Q: How does a small binder hold a surface of exposed backbone, asparagines and arginines, where water competes for every hydrogen bond? The target is an HTH gntR-type domain-containing protein.

Target sequence: MSWTFDNKKPIYLQIMEKIKLQIVSHTLEPNQQLPTVRELASEAGVNPNTIQRALSDLEREGFVYSKRTTGRFVTKDKELIAQSRKQLSEEELEHFVSSMTHFGYEKEELPGVVSDYIKGV

Starting minibinder: MRERIRELERELRSLEFEANKPENAYHQAIQHGGDRAYIERLSREVDRLEQQIQAVEAEIRRLEAELAAQ

Structure prediction before any mutation:
Amino acid sequence: MSWTFDNKKPIYLQIMEKIKLQIVSHTLEPNQQLPTVRELASEAGVNPNTIQRALSDLEREGFVYSKRTTGRFVTKDKELIAQSRKQLSEEELEHFVSSMTHFGYEKEELPGVVSDYIKGV
Amino acid sequence: MRERIRELERELRSLEFEANKPENAYHQAIQHGGDRAYIERLSREVDRLEQQIQAVEAEIRRLEAELAAQ
């Protein structure tokens, strides 16, 4: 499966965001070893140096750490992961509410709309 | 010194903006089976810009460390 990117935003930032989503969703577990730079570059269809930059910035932010001869790993910091999941979830909720009210829904209707949708999936 | 750091930060943003176009072209060429020679040219252009970005970042960190030591 290929990654898609918004061409108005730096690709390395979008790579960081996509990896953060994998971490907060537990697609990548705490302390799990990340794919290599080469593997990520191939999967995303991007230059390996762009992957290197994204991983270095994730490490600087605390989401990734390095073991000298082994590679890079998802942080063990479960509090950072939980906090990031909460922040990302709140951003999605804000966008959702804004969009639905723009469509004409009352905020009071939204819990029912969400509940009905979830039951149908 | 702080003014020099701000100047370098502006240069960094300019380089990052410049890198966006060849990186997107590289991604599209890989995804859609582009010509190998074209992909290699794009890869070299991205590598060159990334090397410049890394050099500017390293200088910013060096100057920040000097400022913190004062």

A: It has to repay the cost of displacing that water through polar pairing and close packing, here using two helices. Every structure and binding outcome that follows is computed, not measured. Each step alters the parent sequence, meaning the best design so far, and all substitutions are in the binder.

Q: The first step is N to L at position 20 with E to V at position 23, on helix 1. N20 hydrogen-bonds to the backbone of target N7; E23 bonds to target T50 and the N47 backbone, and lies against I11. Does this weaken or strengthen the grip?

A: It weakens the predicted grip, and no reliable pose emerges. Neither new side chain can hydrogen-bond, which may explain it.

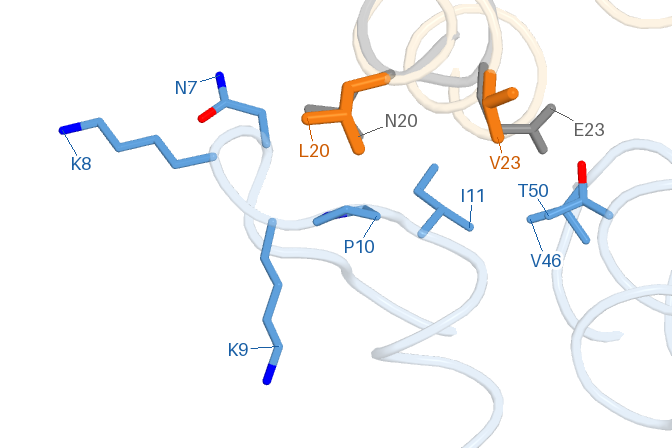
N to L at position 20 and E to V at position 23, overlaid on the earlier pose near target N7, I11 and T50, with old side chains gray, new ones orange and target residues blue. Throughout, dashed lines are the polar contacts of just the one model drawn; the discussion ignores those that don't recur across predictions.

Q: What would you expect from L to N at position 12 with S to H at position 43? L12 grazes target R53, and S43, on helix 2, hydrogen-bonds to target N47.

A: Probably weaker binding, with the modelled placement uncertain. Histidine may be too bulky for serine's spot, though either substitution could be responsible.

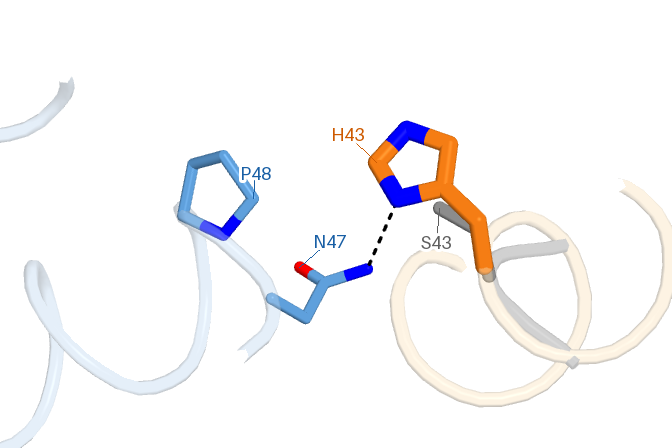
S to H at position 43, beside target N47 and P48.

Q: What's the verdict on E to S at position 16 with E to D at position 50? E16 hydrogen-bonds to target Y12 and forms a salt bridge with R53; E50 rests against target N49.

A: Unfavourable, with weaker predicted binding. No dependable pose is found; both side chains shorten and may fall short of their partners.

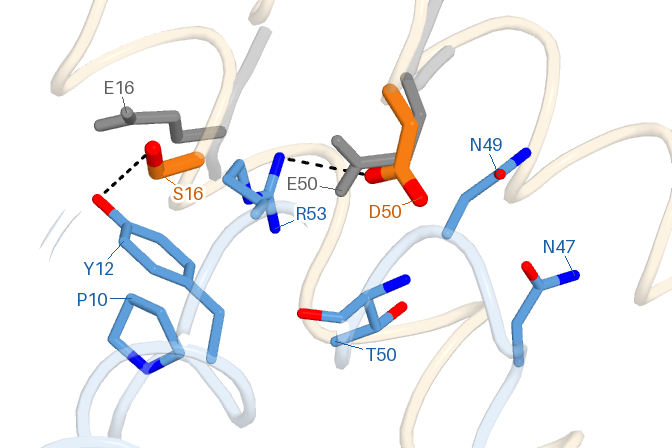
E to S at position 16 and E to D at position 50, near target Y12, N49 and R53.

Q: V46 packs against target N47. Does V to R at position 46 improve binding?

A: No, it is a predicted regression, without a settled pose. A long, charged side chain seems ill suited to this close packing spot.

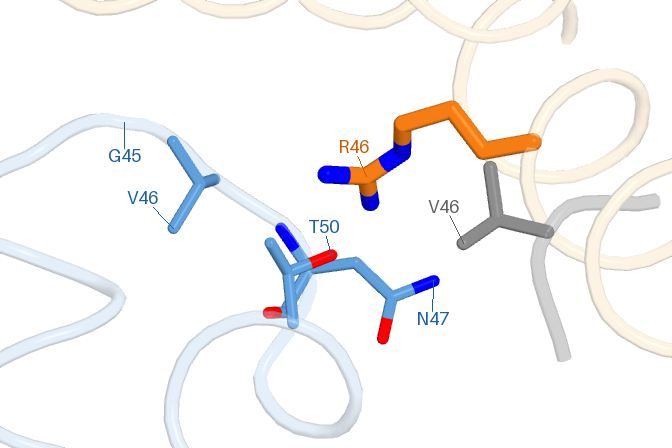
V to R at position 46, near target V46, N47 and T50.

Q: Is Q to N at position 28 with V to I at position 46 a gain or a loss? Q28 has no lasting target contact, while V46 leans on target N47.

A: A predicted gain, and this becomes the parent sequence. N28 also lacks steady contact, and I46 still meets target N47. Isoleucine's extra carbon may fill the space better, but neither substitution is tested alone.

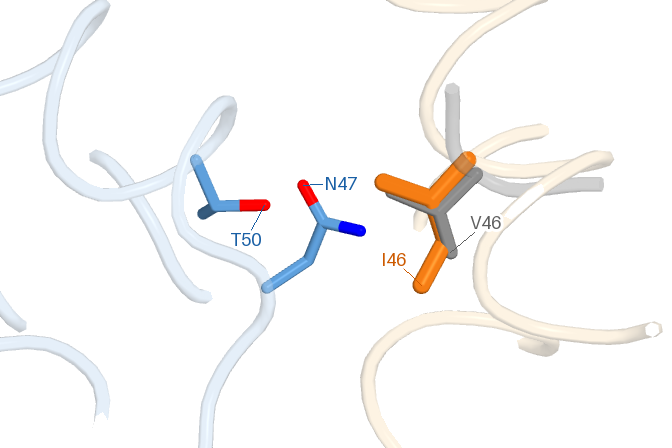
V to I at position 46, beside target N47 and T50.

Q: H27 hydrogen-bonds to the backbone of target W3, A44 and G45 and packs against F5; E57 now only brushes target R53. Does H to N at position 27 with E to T at position 57 loosen or tighten the grip?

A: It loosens the predicted grip greatly, leaving no trustworthy pose. Losing the well-connected histidine ring is the likelier cause, though threonine's poor fit to helices could contribute.

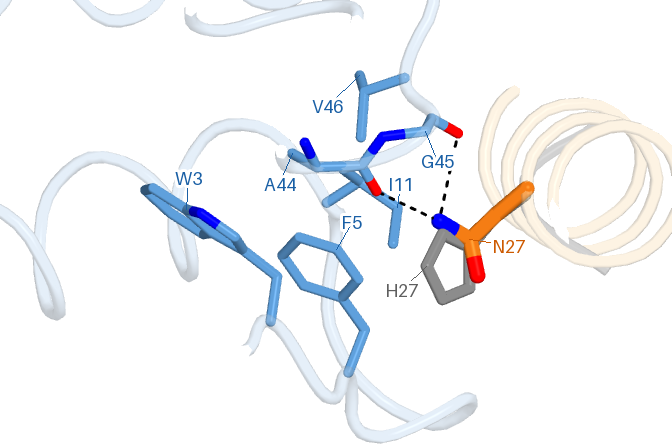
H to N at position 27, among target W3, F5, A44 and G45.

Q: Y26 lies against target G45, V46 and N47. What should Y to F at position 26 do to binding, if anything?

A: Probably nothing: the prediction is about level, so the parent sequence keeps Y26. Phenylalanine covers the same residues, suggesting that the hydroxyl adds little.

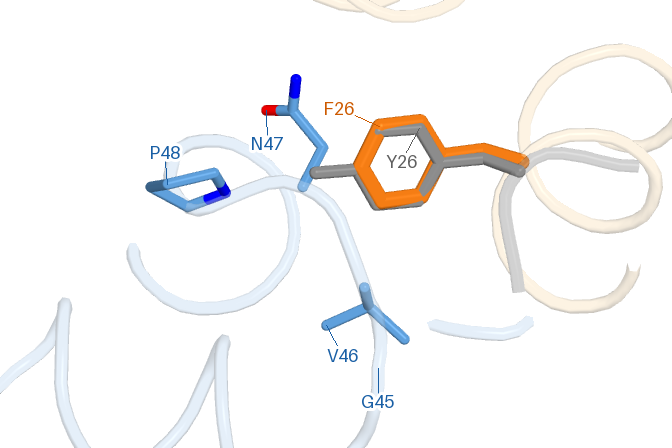
Y to F at position 26, against target G45, V46 and N47.

Q: And the verdict on N to Y at position 20, where the asparagine bonds to the backbone of target N7?

A: Unfavourable, as modelled binding weakens. Y20 packs against target P10 instead, which apparently does not repay the lost hydrogen bond.

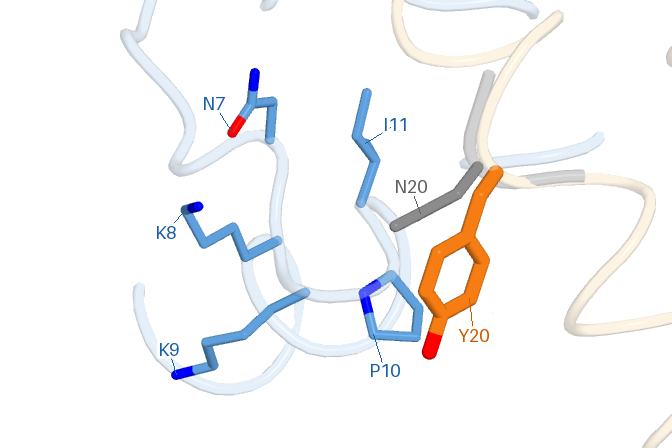
N to Y at position 20, near target N7 and P10.

Q: S43 bonds to target N47, and R61 sits near the like charge of target R60. Is S to K at position 43 with R to P at position 61 an improvement?

A: No, a large predicted regression, with no clear placement. Lysine may crowd target N47, and proline tends to break helices, so either could outweigh any relief of repulsion.

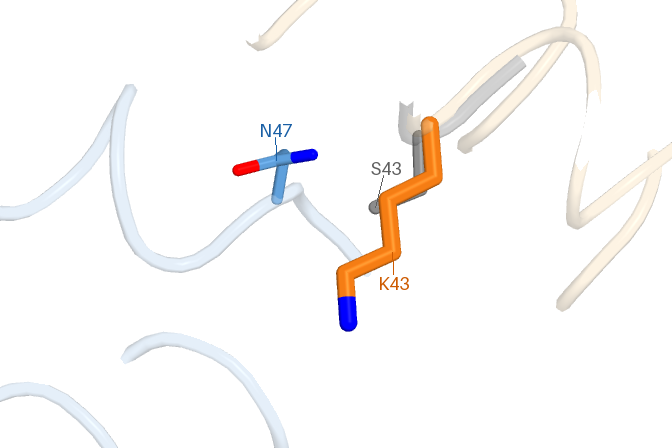
S to K at position 43, beside target N47.

Q: D47 hydrogen-bonds to target N47 and N49; E50 now touches target N49 and forms a salt bridge with R53. Is D to F at position 47 with E to D at position 50 a gain or a loss?

A: A heavy predicted loss, and the pose becomes doubtful. Phenylalanine cannot replace those hydrogen bonds, and the shorter acid may miss target R53.

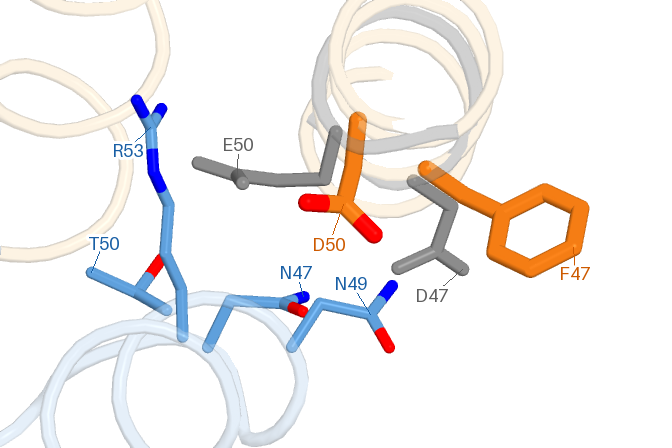
D to F at position 47 and E to D at position 50, near target N47, N49 and R53.

Q: H27 holds the target backbone and F5, while I46 packs against target N47. Does H to Q at position 27 with I to G at position 46 weaken or strengthen the grip?

A: It weakens it sharply in the prediction, which yields no firm pose. Glutamine lacks the flat ring, while glycine removes packing and can destabilize a helix; both plausibly matter.

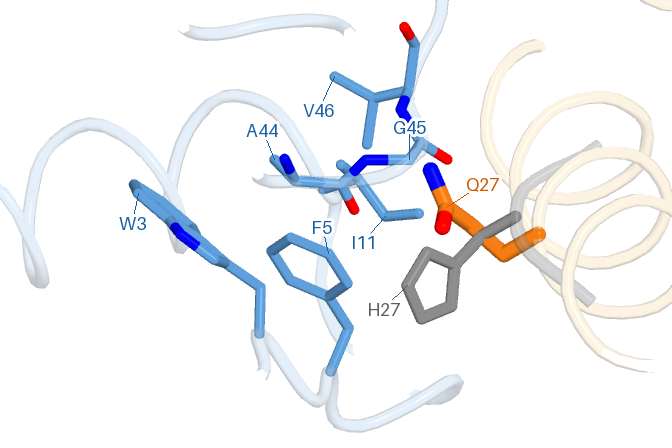
H to Q at position 27, overlaid on the earlier pose near target W3, F5, A44 and G45.

Q: What do you expect from N to K at position 20 with I to Q at position 46? The old residues contact the target's N7 backbone and N47, respectively.

A: Much weaker predicted binding, with the placement unresolved. Lysine may not reproduce the short amide's bond, and glutamine is polar and flexible where a compact hydrocarbon sat.

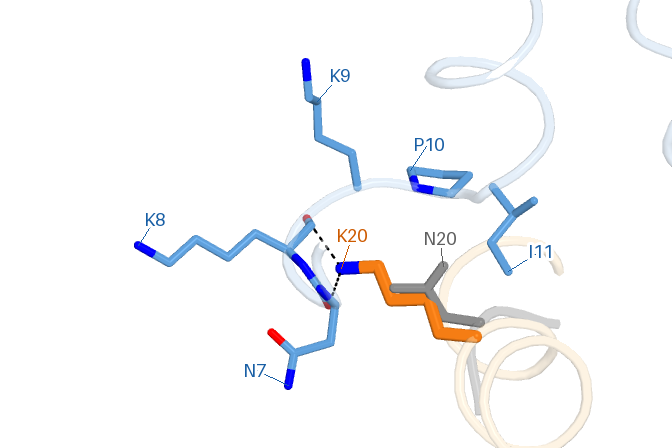
N to K at position 20, near target N7, K8 and K9.

Q: What's the verdict on S to Y at position 43 alone, given serine's hydrogen bond to target N47?

A: Strongly unfavourable for predicted binding, with no credible pose. Tyrosine also has a hydroxyl, so size is the likely problem, consistent with the histidine and lysine variants.

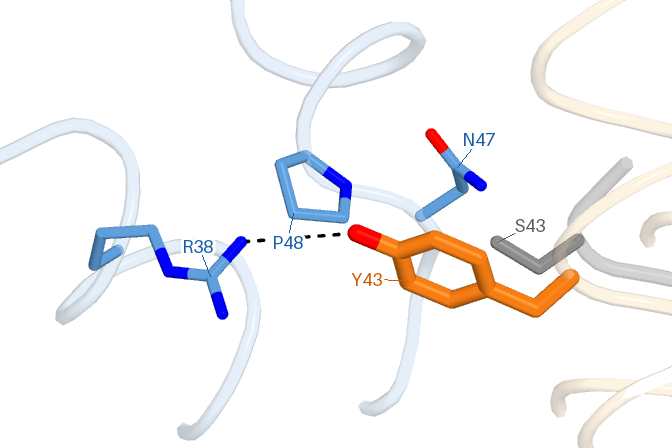
S to Y at position 43, near target R38, N47 and P48.

Q: E16 pairs with target Y12 and R53, and N24 rests on target N7. Does E to M at position 16 with N to D at position 24 improve binding?

A: No, the model shows a steep regression and no secure pose. Methionine cannot form the salt bridge, although the new charge at position 24 may share the blame.

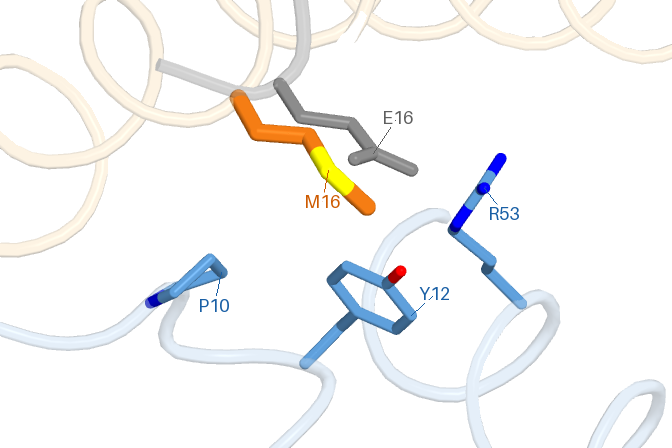
E to M at position 16, near target Y12 and R53.

Q: E57 skims target R53, and R61 lies close to target R60. Is E to L at position 57 with R to Y at position 61 a gain or a loss?

A: A gain in the prediction, and both enter the parent sequence. L57 packs against target R53, while Y61 lies along target R60 and hydrogen-bonds to it. Added packing and relieved repulsion probably outweigh the loss of binder E50's salt bridge to R53, though the credit cannot be divided.

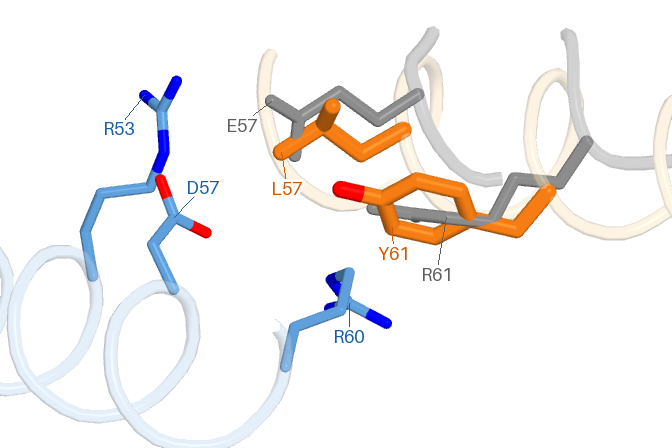
E to L at position 57 and R to Y at position 61, near target R53, D57 and R60.

Q: E16 engages target Y12 and R53, and D47 bonds to target N47 and N49. Does E to V at position 16 with D to S at position 47 loosen or tighten the grip?

A: It loosens the computed grip considerably. V16 packs against target P10 and Y12, and S47 scarcely reaches target N49. Binder E50 regains its salt bridge, but L57 slips off target R53. Losing both acids' polar bonds is the likely cost.

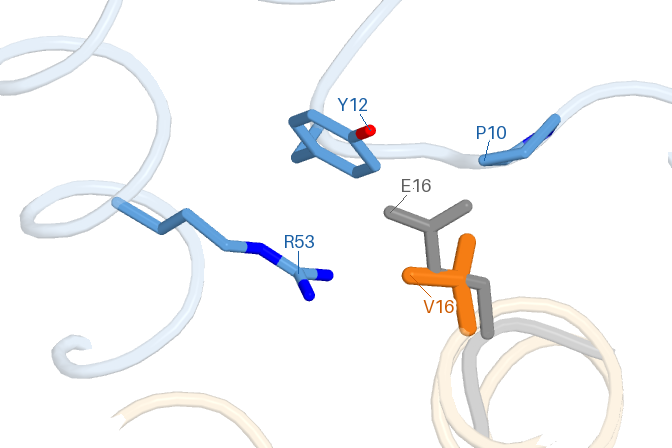
E to V at position 16, near target P10, Y12 and R53.

Q: In the parent sequence, E50 just rests against target N49. What would you expect from E to Y at position 50?

A: Much stronger predicted binding, so it is kept. Y50 packs against target N49, T50 and R53, and binder E23 gains packing against T50. The broad ring probably covers surface that glutamate left open.

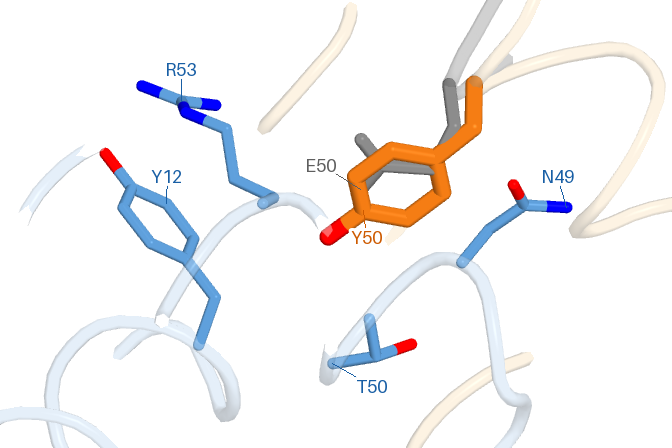
E to Y at position 50, among target Y12, N49, T50 and R53.

Q: Which design comes out best overall?

A: That last variant, with a confidently modelled interface and far better predicted binding than the start. It carries N28, I46, Y50, L57 and Y61.

Final sequence: MRERIRELERELRSLEFEANKPENAYHNAIQHGGDRAYIERLSREIDRLYQQIQAVLAEIYRLEAELAAQ

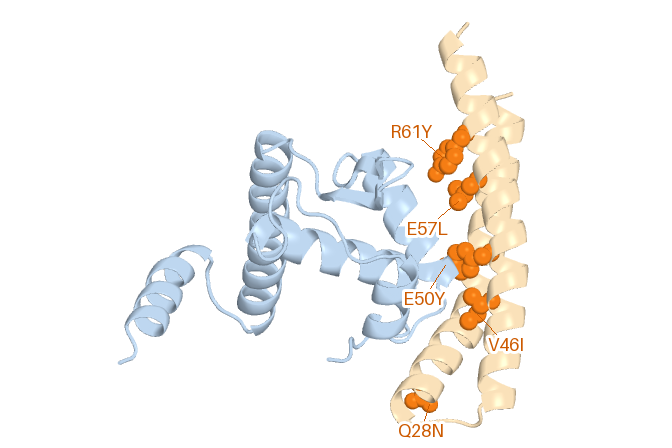
The final complex, with the target pale blue, the binder pale orange and side chains that differ from the start as orange spheres.

Q: So what does this target want from a binder?

A: The predictions favour a preserved polar core with larger packing residues alongside. On helix 1, that means E16 for target Y12 and R53, N20 for the N7 backbone, E23 for T50, and H27 for F5 and nearby backbone. Either Y or F serves at position 26. On helix 2, they favour small S43, hydrophobic I46 and acidic D47 around target N47, then Y50 across N49, T50 and R53, with L57 and Y61 against the target's arginines.

They disfavour bulk at position 43, arginine at 46, and trading hydrogen bonds for hydrophobic contact, as with tyrosine at 20. Many preferences rest on paired substitutions, so the clearest evidence is for keeping N20 and S43 and placing tyrosine at position 50.